The target was a DUF433 domain-containing protein, or possibly one domain of it. Its binding site combined a helical surface, partly hydrophobic and partly acidic, with neighbouring loops. The binder was an antibody Fv, with its heavy chain (HC) and light chain (LC) each numbered sequentially.

Target sequence: MARRSCYAEAVEETMTDQSLLERITAQAEIMDGKPVVRGTRLTVPFLLGLLAHGATVDEILEEYEGLTREDIQACLLFASRSLEQTSFLPSVREAI

Starting design: VH: EVQLLESGGDLIQPGGSLRLSCAASGVTLKGRHMSWVRQAPGKGLEWVSIIWKNDQTYYADSVKGRFTISRDNSKNTLYLQMHSLRAEDTAVYYCARGLAPFVLTVWGKGTTVTVSS VL: DIVMTQSPSFLSASVGDRVTITCRASQGNSLLTAWYQQKPGKAPKLLIQAASIRRSGVPSRFSGSGSGTEFTLTISSLQPEDFATYYCQQSYSGLGTFGQGTKVEIK

Predicted starting complex, target first:
Amino acid sequence: MARRSCYAEAVEETMTDQSLLERITAQAEIMDGKPVVRGTRLTVPFLLGLLAHGATVDEILEEYEGLTREDIQACLLFASRSLEQTSFLPSVREAI
Amino acid sequence: EVQLLESGGDLIQPGGSLRLSCAASGVTLKGRHMSWVRQAPGKGLEWVSIIWKNDQTYYADSVKGRFTISRDNSKNTLYLQMHSLRAEDTAVYYCARGLAPFVLTVWGKGTTVTVSS
Amino acid sequence: DIVMTQSPSFLSASVGDRVTITCRASQGNSLLTAWYQQKPGKAPKLLIQAASIRRSGVPSRFSGSGSGTEFTLTISSLQPEDFATYYCQQSYSGLGTFGQGTKVEIK
Repeated sequence: MARRSCYAEAVEETMTDQSLLERITAQAEIMDGKPVVRGTRLTVPFLLGLLAHGATVDEILEEYEGLTREDIQACLLFASRSLEQTSFLPSVREAI
Repeated sequence: EVQLLESGGDLIQPGGSLRLSCAASGVTLKGRHMSWVRQAPGKGLEWVSIIWKNDQTYYADSVKGRFTISRDNSKNTLYLQMHSLRAEDTAVYYCARGLAPFVLTVWGKGTTVTVSS
Repeated sequence: DIVMTQSPSFLSASVGDRVTITCRASQGNSLLTAWYQQKPGKAPKLLIQAASIRRSGVPSRFSGSGSGTEFTLTISSLQPEDFATYYCQQSYSGLGTFGQGTKVEIK
């Protein structure tokens, strides 16, 4: 009988995340080093901004030929990982 | 290929009413942000109205209370109902599709409305 | 009300020149900005969205930069087919606003 360890399953999930994150690149000569989907000039903030304003994944894929669901998943994962290392506090504003 | 085709433009007297139509092909209008943009002769672009994918509507102040944007998903058609038309409403009216409310990625060829006595 | 100011209103330049058109908005968000090209008798065409994102098929000589309150369109080497009127656009309250346009004439 073979006992599949939790270690092997954790490695598979890490490799899946790594394969998604490999879809995101940042190079100084492309969009001033902003994170983009590999092979494009479409930035992670731009694609996430479309989602934030009500675009569905299917609508984005229809509009930008060559993107995949995994590219959008990669944008979300990249942002999630970036936020893990950043404190965010809501702004407190006073009217003038 | 996504195409938008406007119709219903006409010559009409001040105070009249007119309904513009925009037939879409290559995509359904359901779940999309759709807009009307007009251009008076020799002038710039003016965003007249938008219907968001959730059916919320917004209008330029110049047309509020006189124009109504709507769509019929069963006919895949966007409408602009215009009442109390004025000479300054004379323009080419474009139908346009947005991916989110903030960019117009597909434009129709336009239909001409002329309001004069 | 949002005020959009586009400058210059008219521009005359030679083939090969670098051309810059500026748009200023009283309020704005870079994700909600765009640049359009309109040739005589034609509908406008989207060139640049979100201040700097070029649409597929738009030549690389077109570039955009800036923020939601001040942003620019640059044509790095003007070509004869670039004769057109250019419009900036901002959207932030459910409806968009266009600049008044810049007509580019080629000598």

All structures and outcomes here are model predictions, plausible but never checked by experiment.

Target F46, G49, L50 and H53 formed a largely nonpolar helical patch beside the acidic E59, E62 and E63. The loops contributed M31, K34, R41, G54 and Y64, among others. In the starting design, HC R32, HC K53, HC R97 and LC R55 paired with the glutamates, while LC Q49, A50 and I53 gathered around target F46. Each variant was compared with the best design so far, called the reference.

## Variant 1

HC K53→S + HC T105→Q was inferior to the starting design by the score. HC K53, in CDR-H2, had formed a salt bridge with target E59 and a hydrogen bond to the backbone of G54. HC T105, in CDR-H3, had hydrogen-bonded to target E63. The variant could not be placed reliably on the target, so its new contacts were unknown, and neither edit could be blamed individually.

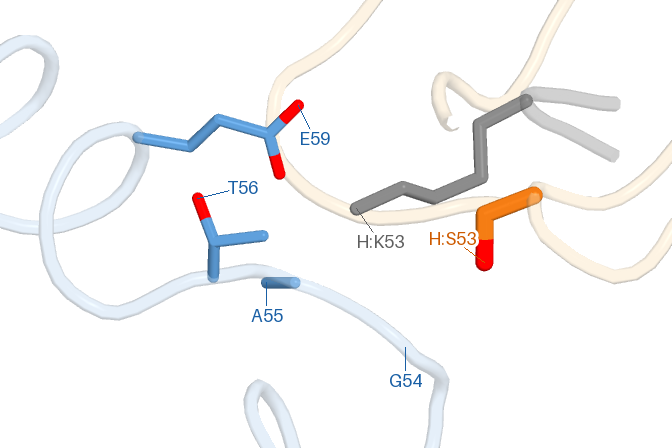
HC K53→S near target G54, A55, T56 and E59, with the old side chain gray, the new one orange and target residues blue. Throughout, dashed lines are the polar contacts of just the one model drawn; the description keeps to bonds found in a majority of the models.

## Variant 2

LC S52→D was expected to help. The CDR-L2 serine had only grazed target M31, whereas the aspartate rested against M31 and formed a salt bridge with K34. Giving that loop lysine an oppositely charged partner probably explained the gain. This variant became the reference.

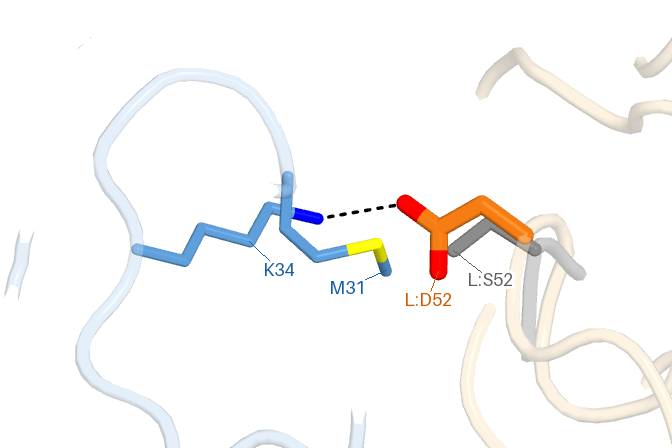
LC S52→D beside target M31 and K34.

## Variant 3

HC L99→I left the score essentially level. The CDR-H3 leucine had lain against target L50, A55, E59, I60 and E63. Isoleucine, which branches closer to the backbone, kept only the last three. Elsewhere, HC R97 gained a salt bridge with target E62, HC T105 met E63 and LC L32 met H53, perhaps offsetting the loss. Leucine stayed.

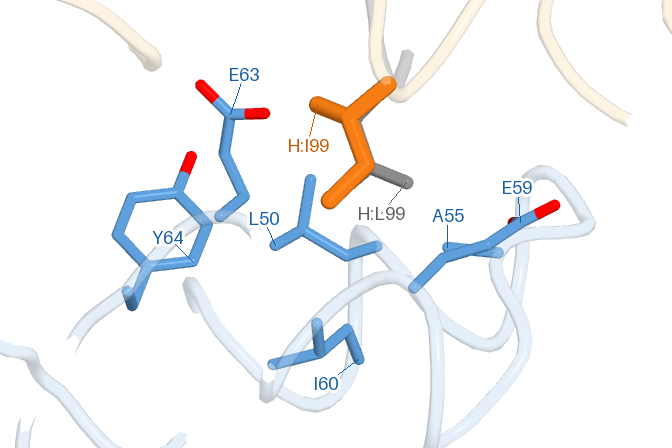
HC L99→I among target L50, A55, E59, I60, E63 and Y64.

## Variant 4

HC A100→I + LC L31→F was far superior by the score. The alanine in CDR-H3 had scarcely reached target L50, and the isoleucine settled against L50 and H53. In CDR-L1, the leucine had skimmed target P45 and F46, while the phenylalanine covered F46, G49, L50 and H53. LC R55 also gained a hydrogen bond to target Y64, and HC F102 lost its contact with H53.

Fuller burial of the nonpolar patch was the likely cause, with target G49, which has no side chain, leaving room for a bulky neighbour. The share due to each edit was unresolved. Both were carried forward.

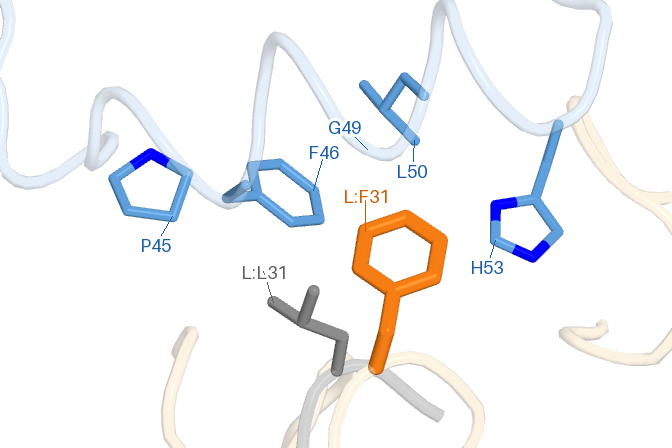
LC L31→F against target P45, F46, G49, L50 and H53.

## Variant 5

On its own, HC K53→S was expected to hurt badly. No dependable binding pose emerged. Serine is uncharged and much shorter than lysine, so it could not reproduce the salt bridge to target E59 and was unlikely to reach the G54 backbone. This suggested that the lysine helped anchor the complex, and it was retained.

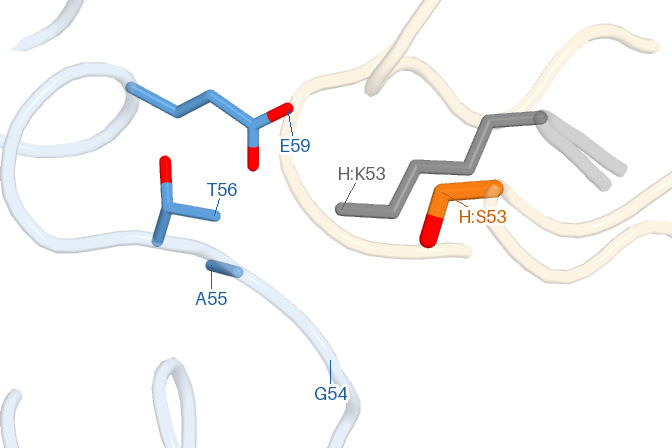
HC K53→S with target G54, A55, T56 and E59.

## Variant 6

With LC Q49→M, the design was far inferior by the score. This framework glutamine, just before CDR-L2, had leaned on target F46 and hydrogen-bonded to Y64. The model found no convincing placement for the methionine variant. Methionine is similar in size but lacks the amide, so the polar link to Y64 was plausibly what mattered. The reference kept glutamine.

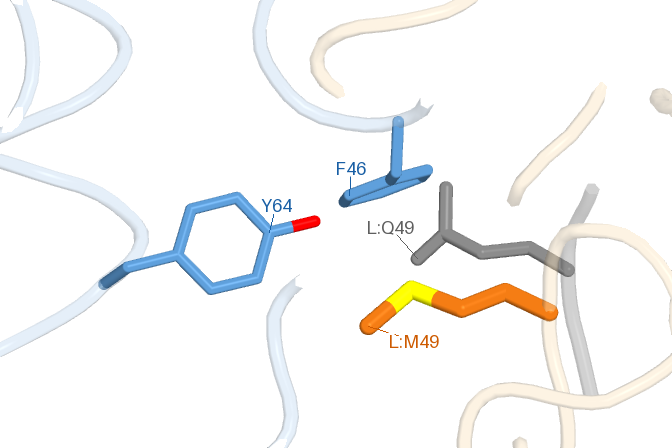
LC Q49→M next to target F46 and Y64.

## Variant 7

LC D52→M was also expected to hurt considerably. The aspartate had contacted target M31 and paired with K34, but with methionine the binding pose became uncertain. A hydrophobic side chain might have suited M31, yet it offered nothing to the charge on K34. Together with the earlier serine, this pointed to the carboxylate as the useful feature. Aspartate remained.

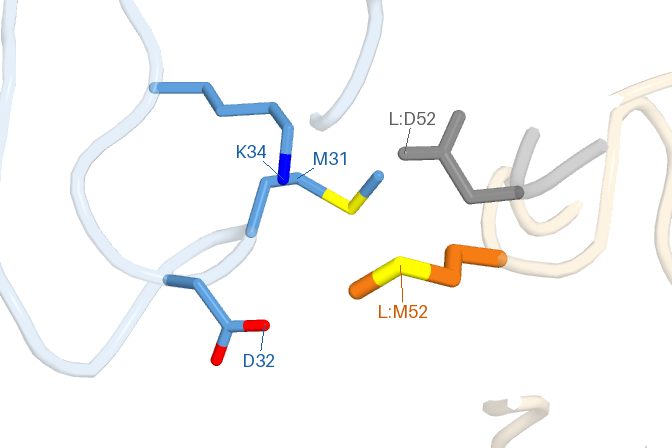
LC D52→M near target M31, D32 and K34.

## Variant 8

LC N29→D came out superior by the score. The CDR-L1 asparagine had made no consistent contact with the target, and the aspartate only brushed H53. So light a touch did not explain the gain, although a longer-range electrostatic effect or a change in loop shape was possible. The variant became the new reference.

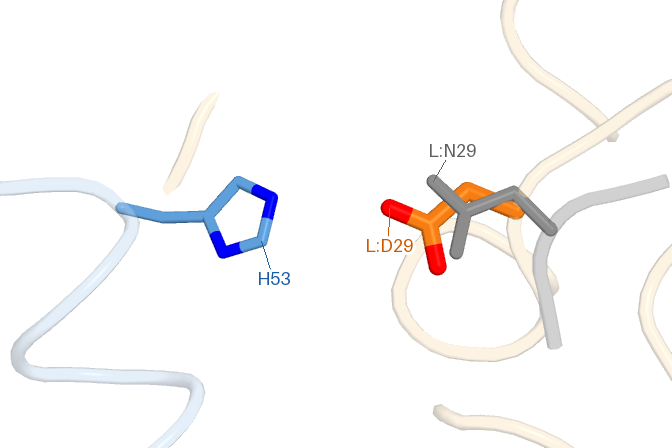
LC N29→D and target H53.

## Variant 9

LC R54→Q was expected neither to help nor to hurt. The CDR-L2 arginine had sat close to target R41, another positive charge. Glutamine removed that pairing and made only marginal contact with R41, while LC I53 picked up a contact with target T43. Any repulsion had apparently cost little, perhaps because flexible arginines can move apart. The edit was not adopted.

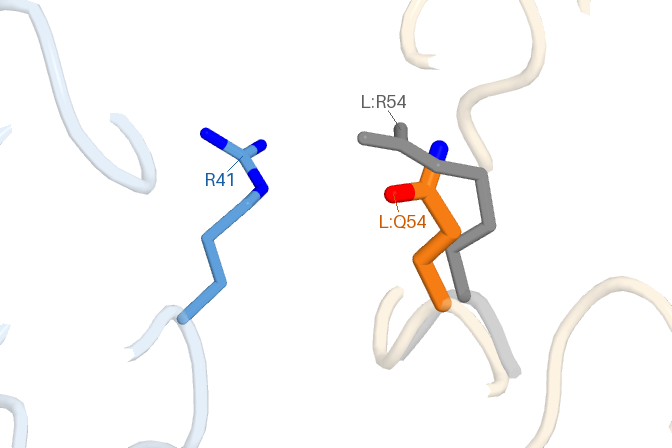
LC R54→Q beside target R41.

## Variant 10

Trimming a CDR-L2 side chain with LC I53→V was expected to hurt. Both residues lay against target F46, so the contacts alone did not explain the decline. Valine is one carbon smaller and may have covered the ring less completely. Isoleucine was kept.

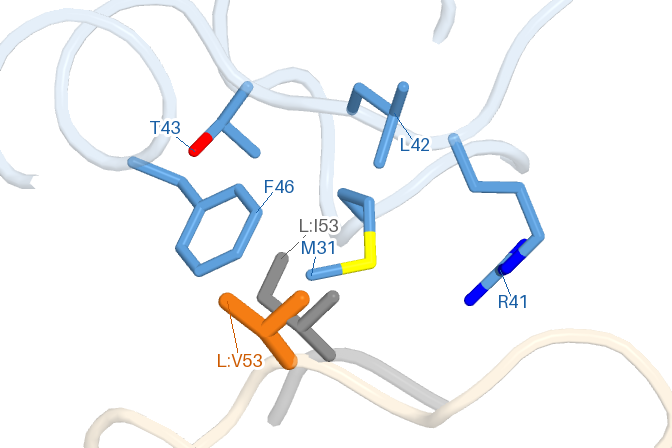
LC I53→V among target M31, R41, L42, T43 and F46.

## Variant 11

The charge reversal LC D29→K was inferior by the score. The aspartate's faint contact with target H53 disappeared, and the lysine found no lasting partner. Aspartate had now outperformed both a neutral and a positive residue, consistent with a preference for negative charge, though the contacts showed no clear reason for it. The reference was unchanged.

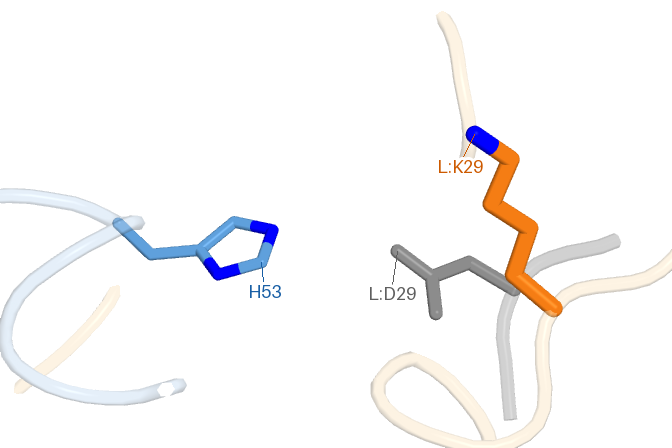
LC D29→K and target H53.

## Variant 12

HC K53→T was expected to hurt. Where lysine had linked target E59 and the G54 backbone, threonine made no persistent contact. Like serine, it seemed too short and lacked the charge, so being polar was not enough. Lysine stayed in place.

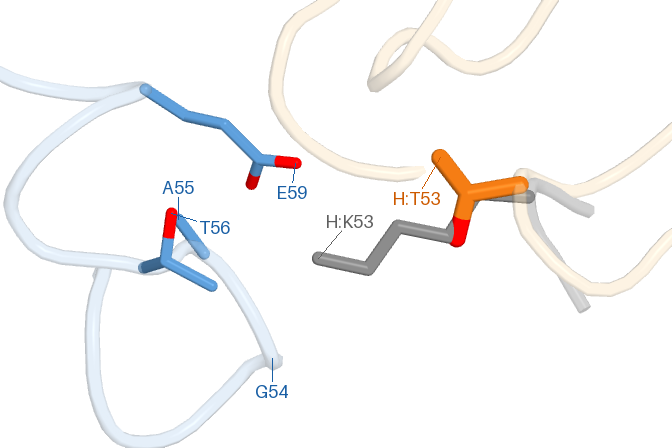
HC K53→T near target G54, A55, T56 and E59.

## Variant 13

By the score, LC F31→M was about equal to the reference. Methionine covered the same target residues as phenylalanine: F46, G49, L50 and H53. An aromatic ring therefore appeared unnecessary, provided the side chain was hydrophobic and could span the patch. With nothing gained, phenylalanine was retained.

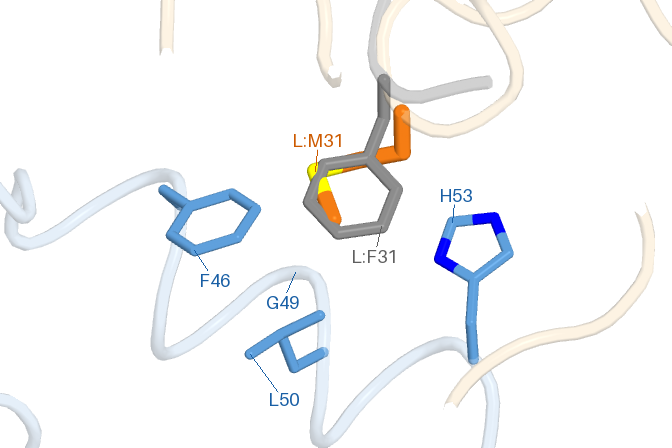
LC F31→M against target F46, G49, L50 and H53.

## Variant 14

HC K53→L was far inferior by the score. Leucine only grazed target G54 and E59, forming neither the hydrogen bond nor the salt bridge. HC R32 also lost a salt bridge with target E63. Hydrophobic bulk had done no better than a small hydroxyl group, suggesting that the position needed lysine's charged tip and reach. The edit was dropped.

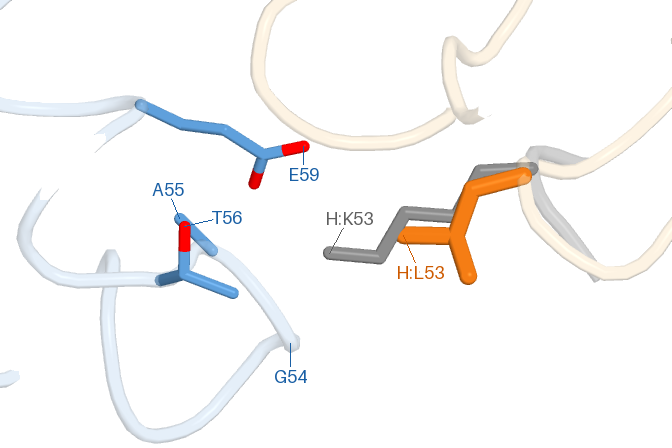
HC K53→L with target G54, A55, T56 and E59.

## Variant 15

Together, HC V27→T + LC I53→E were expected to hurt. In CDR-H1, the valine had made slight contact with target E62, and the threonine hydrogen-bonded to it. The LC glutamate kept the isoleucine's contact with target F46 and added a hydrogen bond to T43. However, HC R32 lost its salt bridge with target E63. That loss, or the cost of placing a charge against F46, may have outweighed the new bonds. The edits were not separated, and neither was kept.

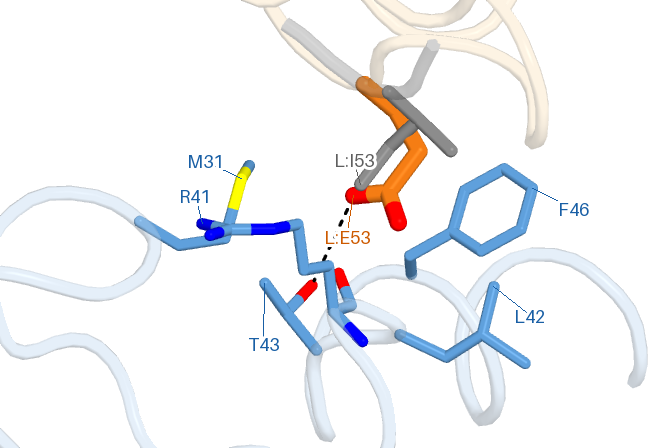
LC I53→E among target M31, R41, L42, T43 and F46.

## Final design

The best design was variant 8, carrying HC A100→I + LC N29→D + LC L31→F + LC S52→D. It was far superior to the start by the score, although its predicted interface was only moderately confident.

Final sequence: VH: EVQLLESGGDLIQPGGSLRLSCAASGVTLKGRHMSWVRQAPGKGLEWVSIIWKNDQTYYADSVKGRFTISRDNSKNTLYLQMHSLRAEDTAVYYCARGLIPFVLTVWGKGTTVTVSS VL: DIVMTQSPSFLSASVGDRVTITCRASQGDSFLTAWYQQKPGKAPKLLIQAADIRRSGVPSRFSGSGSGTEFTLTISSLQPEDFATYYCQQSYSGLGTFGQGTKVEIK

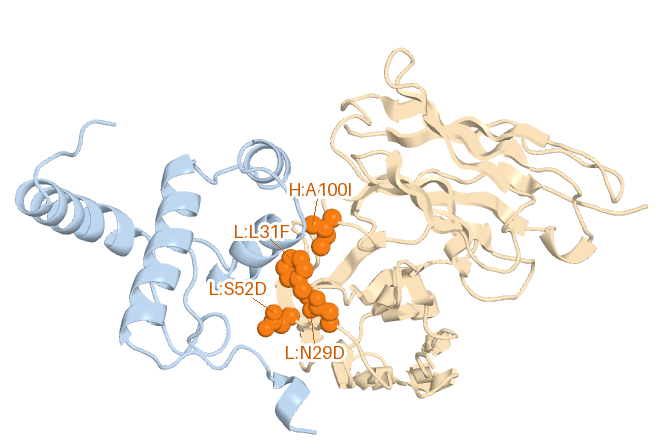
The whole final complex, with the target pale blue, the binder pale orange and side chains that differ from the start as orange spheres.

## What the predictions favored

The predictions favored hydrophobic cover over target F46, G49, L50 and H53. Phenylalanine or methionine served at LC 31, alongside HC I100, which was tested only in a pair. Isoleucine was preferred to valine at LC 53, and leucine or isoleucine suited HC 99.

Around this patch, they favored matched charges and hydrogen bonds: HC K53 for target E59 and the G54 backbone, LC D52 for target K34, and LC Q49 for target Y64. HC R32, HC R97 and LC R55 paired with target E62 or E63, but were never edited. Aspartate was preferred at LC 29 for unclear reasons.

The changes to avoid were short or uncharged residues at HC 53, methionine at LC 49 or LC 52, and lysine at LC 29. Neither removing the like charge near target R41 nor simply adding hydrogen bonds was enough to improve predicted binding.